Antibody substitutions against a Mur ligase C-terminal domain-containing protein

The surface this antibody Fv covers is largely helical, mixing acidic and hydrophobic side chains, with a short strand and several loops alongside. It belongs to a Mur ligase C-terminal domain-containing protein from Planctomycetota, of which the sequence may be one domain. None of these antibodies was made or assayed; structures and outcomes alike are computed.

Target: MHTVELLHQATELARTMGYEIREEWLGGTGGGSCEFGGKRWIFLDLGHNPLERLENMTDVLCQDPAIHLIELPDPLRKLWGIGKVG

Starting design: VH: EVQLLESGGGLVQPGGSLRLSCAASGFTNNIGKMSWVRQAPGKGLEWVSSIRRLSGSIYYADSVKGRFTISRDNSKNTLYLQMNSLRAEDTAVYYCARQVMGQPDSLSGTYVWGQGTTVTVSS VL: QAVLTQPASLSASPGASASLTCTLRSGINVGSYNVYWYQQKPGSPPQYLLRYRSDSLKQQGSGVPSRFSGSKDASANAGILLISGLQSEDEADYYCMIYHNYQEVFGGGTKLTVL

Predicted complex (target, then binder):
């Protein structure tokens, strides 16, 4: 699976988990999650390459307990080493 | 259970070198970052270096840049710290630390520390 | 100027509450950070207690009693570790940490004494 495709899958998964995604130029030092306006956000830094963005997405999603309650696309499940649901 | 075990510490003269190792076991994946954090006798915690597992991005504290090199061997689940040009102020217990991510139930979200390995730089 | 500042010591009575602060320097805002908390007893490695970004983005460490909790004081630009129902075993050094500019930045630590 190509990194850009993995990042796309992770982005769609984040939306399913209730996150809003915003891409901004943050100087290559940004990224992460926050709660603002009653919503949970993931910020992706446009100064990062696709692998760095995937890593930031991984940091947010794999620390969320809900990751274990949903069925993951096989490429992300293998990347993250998360067992199948059920 | 997840465990980190540091090794390679010892007594060394100023200007010498040591290579620290951190063997990881019980982790089901290679995601998340691994770090070296040190503690001088009677002092607080000082971050030394980190490596991100997916991107391979590497970061150093200013105090060790150019002298220390962090690396990993994914086939052995082992983190390394090559320490060159050692100084008296590098004397510390060196801890390996890692976030547990993507594991169900028992340890997800836990930040695991090893027991540490002692480096003494003295002439 | 230090990125994180913690008081060097704090004393409290058994059964009372202790509020440990971790103040971020001017120019950075506590609202943008996960604040991590670690406990260290003499002769032992640090142990993870919890992290707090917001009530919806927080995580308690495995086996950490619920009397430990995190919060923030936005007006003070500080993360807060609250320990309620203090027990003698809570006597320890407590460190806060944030990820800042790709670095793990630790506070200087607070020695909590339970009298």

Numbering is sequential along each chain. Antibody residues are marked VH or VL, and unmarked residues are the target's.

Step 1. Problem: VL L57, in CDR-L2, rests against C34 and R40. What does VL L57N do to the starting design? Solution: The modelled interaction gets stronger, and this variant becomes the running best. The asparagine lies against P65 instead. Elsewhere, VH S55 and VH S57 reach E52 and VL N34 hydrogen-bonds to Q63, while VL R51 loses contacts with Q63 and VL S56 its bond to E35. The gain may come from this wider resettling more than from the asparagine's own contact.

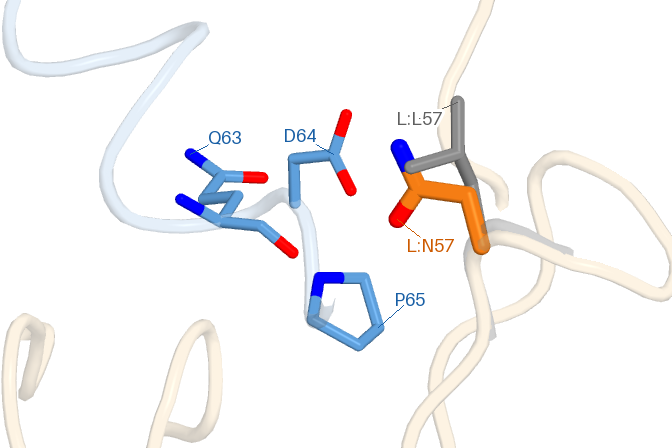
VL L57N near Q63, D64 and P65, with the old binder laid onto the new pose, the old side chain gray, the new one orange and target residues blue. Throughout, dashed lines are the polar contacts of just the one model drawn; the text follows the consensus of the predictions, so the two can differ.

Step 2. Problem: VH S55, in CDR-H2, touches E52 and hydrogen-bonds to E55 through both backbone and side chain. VL Y102, in CDR-L3, lies against T29, G30 and H48, bonding to N56 and the G30 backbone. How does VH S55Q/VL Y102W fare? Solution: Computed binding goes down sharply, and the pair is dropped. The variant cannot be placed reliably on the target. Both substitutions add bulk and remove a bonding hydroxyl, so either could be responsible.

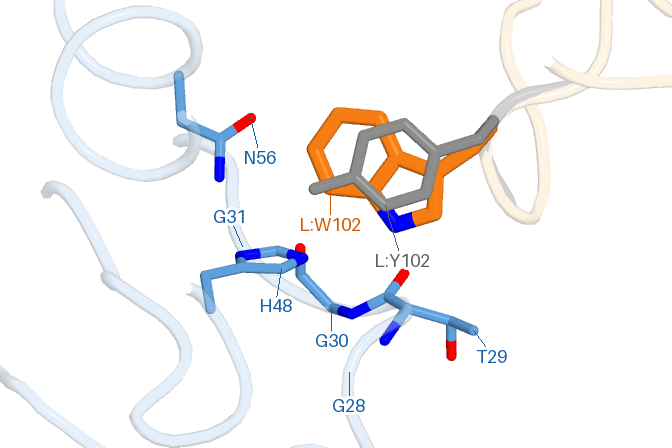
VL Y102W, overlaid on the earlier pose, with G28 to G31, H48 and N56.

Step 3. Problem: VH R52, in CDR-H2, forms salt bridges with E55 and D59 and a hydrogen bond with N56. What follows from VH R52N? Solution: It is predicted to be strongly deleterious, so arginine stays. No trustworthy binding arrangement emerges. Asparagine is short and uncharged, and presumably cannot span two carboxylates a helical turn apart as arginine does.

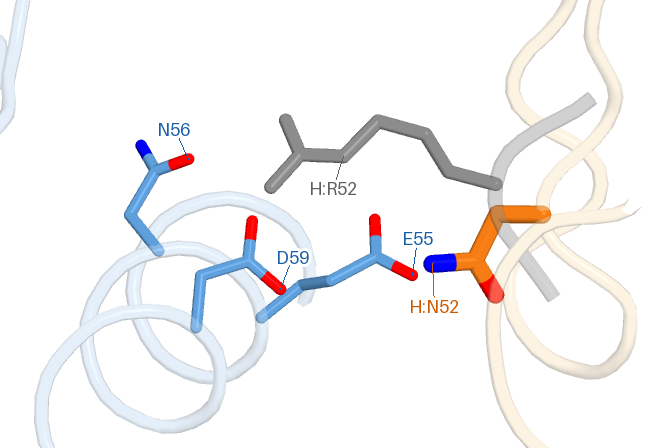
VH R52N beside E55, N56 and D59, superimposed on the earlier pose.

Step 4. Problem: VH L54, in CDR-H2, sits against the target's L51, L54 and E55, with its backbone bonded to E55. VL N101, in CDR-L3, has no steady contact. What is the effect of VH L54Y/VL N101H? Solution: The modelled interaction gets much weaker, and neither is kept. The antibody's placement becomes uncertain. A tyrosine ring may crowd the helix where leucine fits, although the histidine's share cannot be separated.

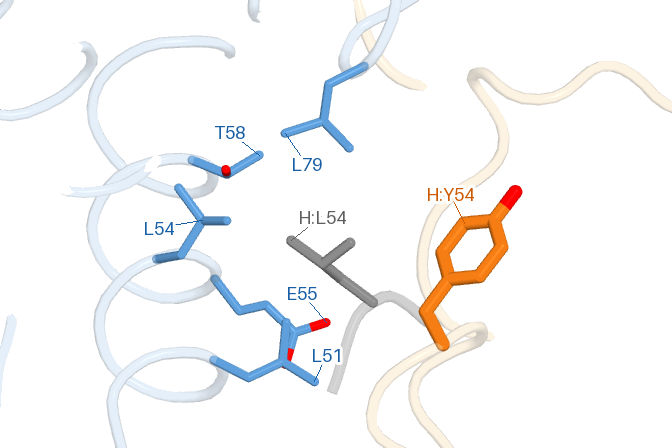
VH L54Y, set on the earlier pose, among the target's L51, L54, E55, T58 and L79.

Step 5. Problem: VH S55 touches E52 and bonds twice to E55. What happens with VH S55N alone? Solution: It is computed to be highly unfavorable, and serine remains. The complex is too uncertain for contacts to be read. An amide can hydrogen-bond too, but it probably lacks the geometry that lets a hydroxyl close to the backbone engage the same glutamate.

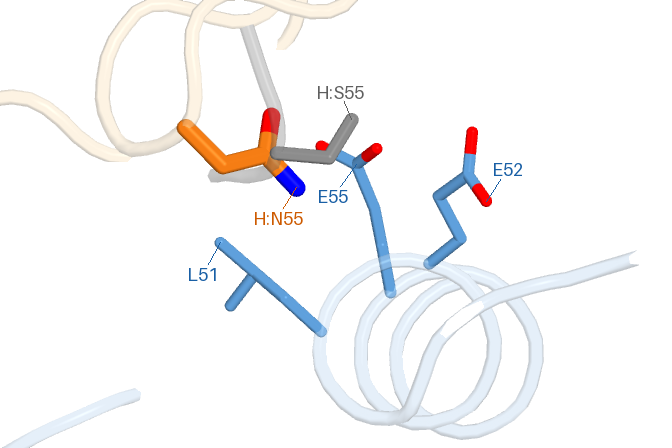
VH S55N with L51, E52 and E55, laid onto the earlier pose.

Step 6. Problem: VH M101, in CDR-H3, lies across D59, C62 and Q63, while VL N57 touches P65. How does VH M101L/VL N57L compare with the running best? Solution: Computed binding goes down, and the pair is set aside. VH L101 keeps C62 and Q63 but not D59, and VL L57 meets R40. Hydrogen bonds from VL N34 and VL Y36 to Q63, and from VH S57 to E52, disappear. This partly undoes step 1, which suggests, without proving, that the VL reversion contributes here.

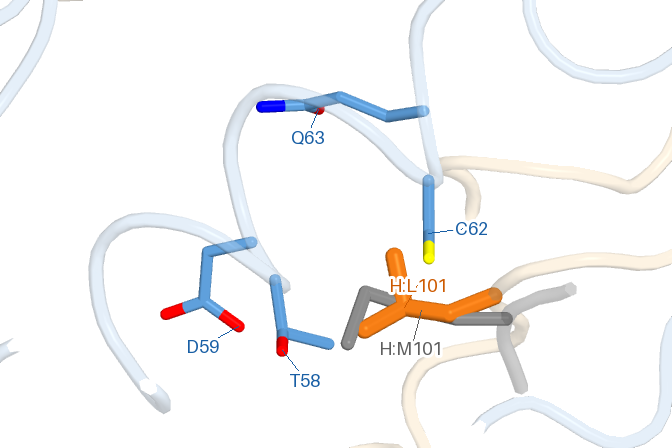
VH M101L next to T58, D59, C62 and Q63.

Step 7. Problem: VH I31, in CDR-H1, nestles against T58 and W80, and VL N57 against P65. What does VH I31L/VL N57R bring? Solution: The pair is predicted to be severely deleterious and is discarded. No dependable pose is found. Leucine's different branching may fit poorly by W80, or arginine may be repelled by R40, but neither explanation is isolated.

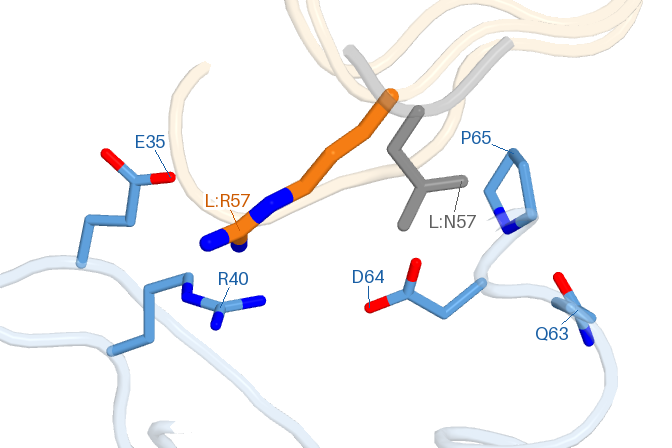
VL N57R, placed on the earlier pose, with E35, R40, Q63, D64 and P65.

Step 8. Problem: VH M101 contacts D59, C62 and Q63, whereas VH D105, also in CDR-H3, has no stable partner on the target. What comes of VH M101L/VH D105P? Solution: Computed binding goes up, and both join VL L57N in the running best. Leucine covers C62 and Q63, proline meets H68, and VH Q103 settles against G81. Proline may stiffen the loop in a useful shape while removing a negative charge near an acidic surface. Neither substitution is tried alone, so the credit belongs to the pair.

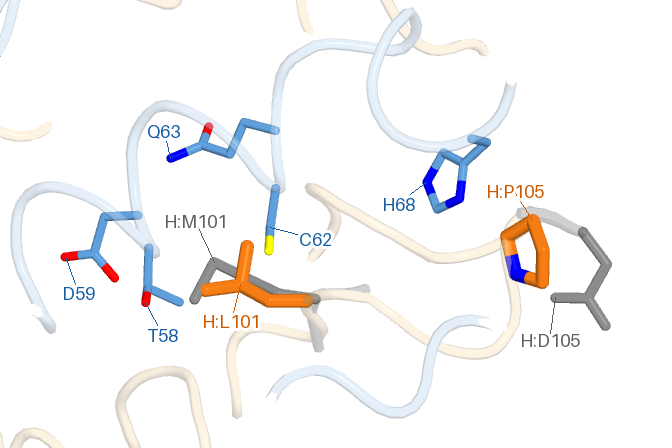
VH M101L/VH D105P with T58, D59, C62, Q63 and H68.

Step 9. Problem: VH R53, in CDR-H2, bonds to E55 through its backbone, and VL Y99, in CDR-L3, makes no lasting contact. How does VH R53L/VL Y99D turn out? Solution: The pair is computed to be favorable and is carried forward. Leucine preserves the backbone bond, aspartate finds no steady partner, and VH S55 and VH S57 lose interactions with E52. These contacts do not explain the improvement.

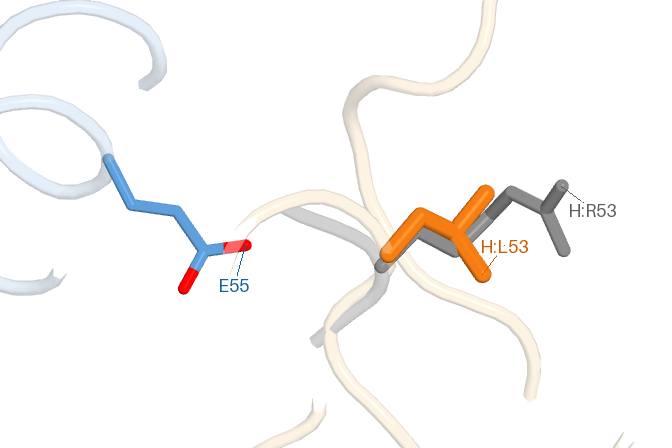
VH R53L beside E55.

Step 10. Problem: VH L54 still touches the target's L51, L54 and E55. What does its isomer do in VH L54I? Solution: The substitution is predicted to be neutral, and leucine stays. Isoleucine retains L51, E55 and the backbone bond, trading the target's L54 for T58. This patch seems to accept either shape of medium-sized aliphatic side chain.

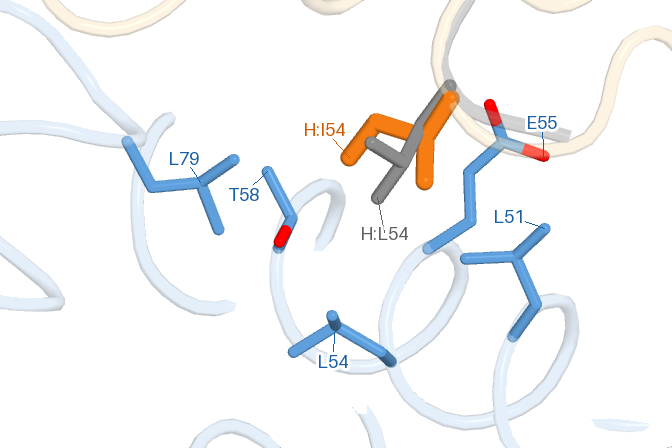
VH L54I among the target's L51, L54, E55, T58 and L79.

Step 11. Problem: VH S55 now touches L51 while bonding to E55, and VL N57 remains on P65. What results from VH S55T/VL N57L? Solution: Computed binding is about level, so the running best stands. Threonine keeps L51 and both bonds, probably because it too has a hydroxyl, and also presses on E52 and E55. VL L57 meets D64, while VL S54 bonds to E35 and VL Y102 to H48. The leucine either costs little in this setting or is offset by the added contacts.

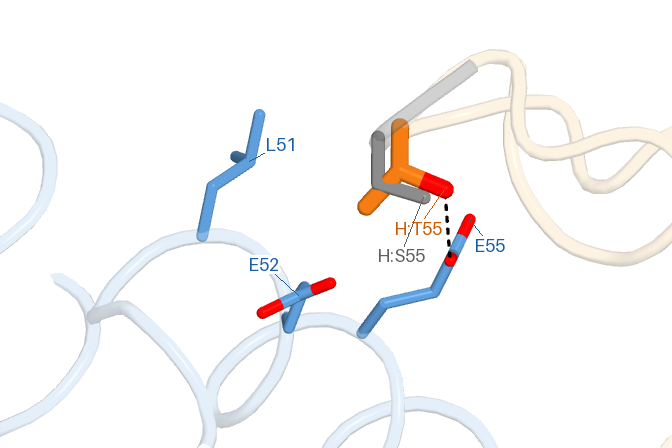
VH S55T with L51, E52 and E55.

Step 12. Problem: With VH S55 against L51 and bonded to E55, what does VH S55I change? Solution: The modelled interaction gets weaker, and serine is retained. Isoleucine touches L51, E52 and E55 but makes neither hydrogen bond. Bonds from VH L54 to E55, VH R52 to N56 and VL Y102 to G30 also go, although VL S54 gains one to E35 and VL Y102 one to H48. Threonine is similarly branched, so the missing hydroxyl is a likely cause, perhaps along with the extra bulk.

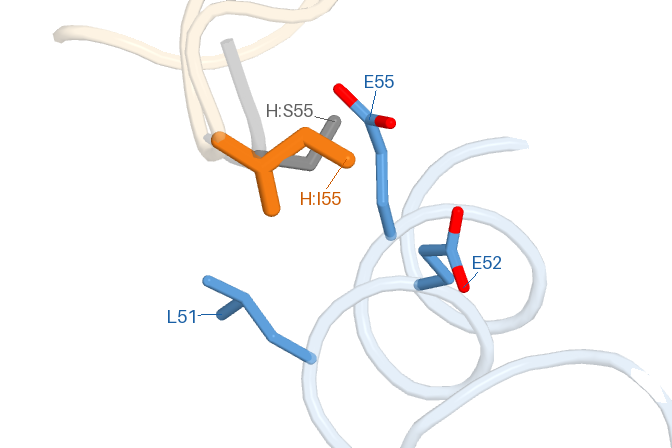
VH S55I facing L51, E52 and E55.

Step 13. Problem: VL N34, in CDR-L1, hydrogen-bonds to Q63. How does VL N34I perform? Solution: The modelled interaction is essentially unchanged, and the substitution is not adopted. Isoleucine leans on Q63, and VL S54 gains a bond to E35. Together these may make up for the lost hydrogen bond.

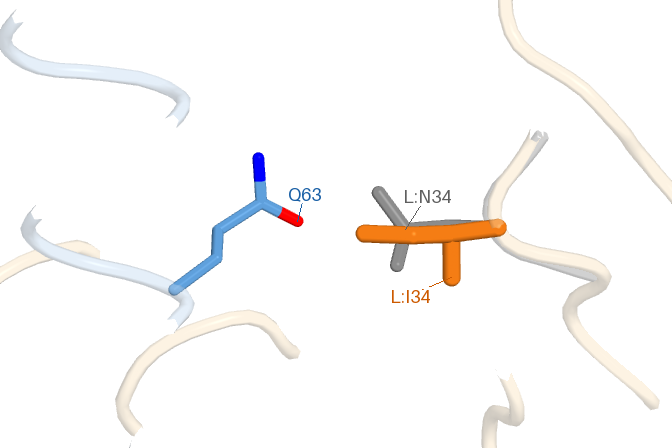
VL N34I next to Q63.

Step 14. Problem: VH S57, in CDR-H2, only grazes E52. VH Q103, in CDR-H3, touches G81 and bonds to its backbone. What is the effect of VH S57H/VH Q103W? Solution: The pair is predicted to be neutral and is left out. Histidine contacts and bonds to E52, while tryptophan spreads over G81, I82 and G83 without the backbone bond. The added contact may simply balance that loss.

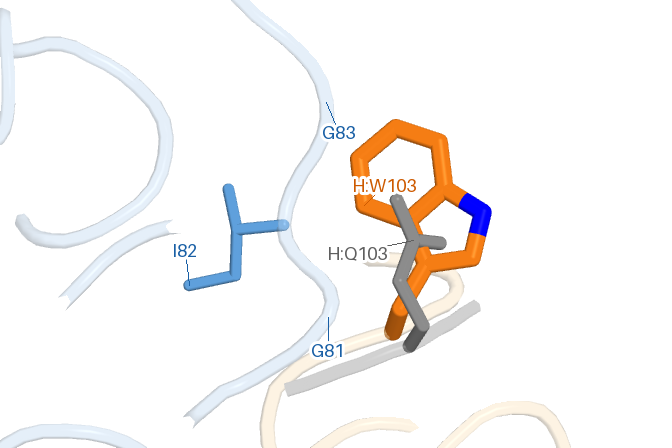
VH Q103W alongside G81, I82 and G83.

Step 15. Problem: VH S55 engages L51 and E55, while VL R53, in CDR-L2, lies against S33 and bonds to its backbone and side chain. Where does VH S55T/VL R53K leave the design? Solution: Computed binding holds roughly steady, and neither is taken up. Threonine again preserves the E55 bonds, and lysine keeps both bonds to S33 with less packing. Each seems to conserve the chemistry its position uses.

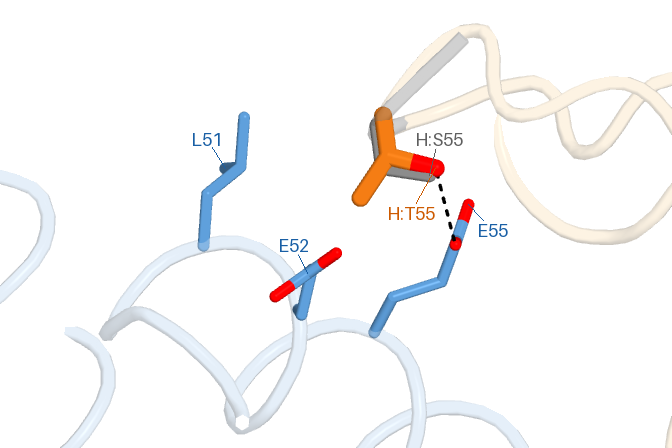
VH S55T near L51, E52 and E55.

The overall best is the design from step 9, which carries VH R53L/VH M101L/VH D105P/VL L57N/VL Y99D. It is predicted to bind far better than the start, with a confidently modelled interface.

Final design: VH: EVQLLESGGGLVQPGGSLRLSCAASGFTNNIGKMSWVRQAPGKGLEWVSSIRLLSGSIYYADSVKGRFTISRDNSKNTLYLQMNSLRAEDTAVYYCARQVLGQPPSLSGTYVWGQGTTVTVSS VL: QAVLTQPASLSASPGASASLTCTLRSGINVGSYNVYWYQQKPGSPPQYLLRYRSDSNKQQGSGVPSRFSGSKDASANAGILLISGLQSEDEADYYCMIDHNYQEVFGGGTKLTVL

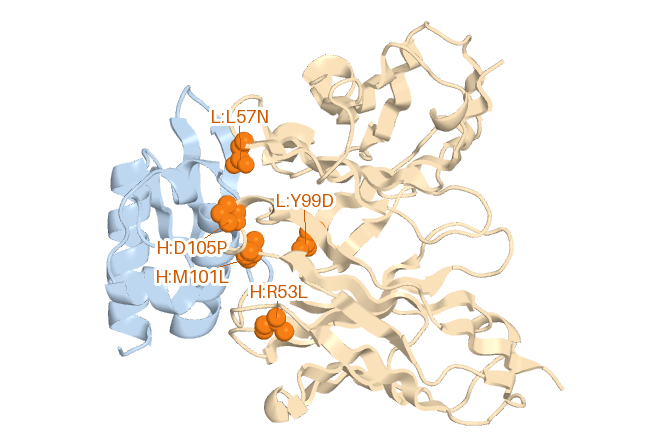
The whole final complex, with the target pale blue, the binder pale orange and side chains that differ from the start as orange spheres.

The predictions favor a CDR-H2 fitted closely to the acidic helix around E55. That means arginine at VH 52 to bridge E55 and D59, leucine or isoleucine at VH 54 against L51, and serine or threonine at VH 55. VH 53 bonds through its backbone and need not be charged.

Around this core, the best model pairs VH L101, on D59, C62 and Q63, with VH P105 on H68. It keeps VH N29 and VH I31 against W80, VL N57 by P65, VL Y102 bonded to G30 and N56, and a long hydrogen-bond donor at VL 53 for S33. VL 34 can meet Q63 with either asparagine or isoleucine.

The predictions disfavor asparagine at VH 52 and side chains without a hydroxyl at VH 55. Tyrosine at VH 54, leucine at VH 31, arginine at VL 57 and tryptophan at VL 102 also warrant caution, though each is seen only in a pair. Extra contact alone does not reliably raise computed binding, least of all when it costs the hydrogen bonds to E55.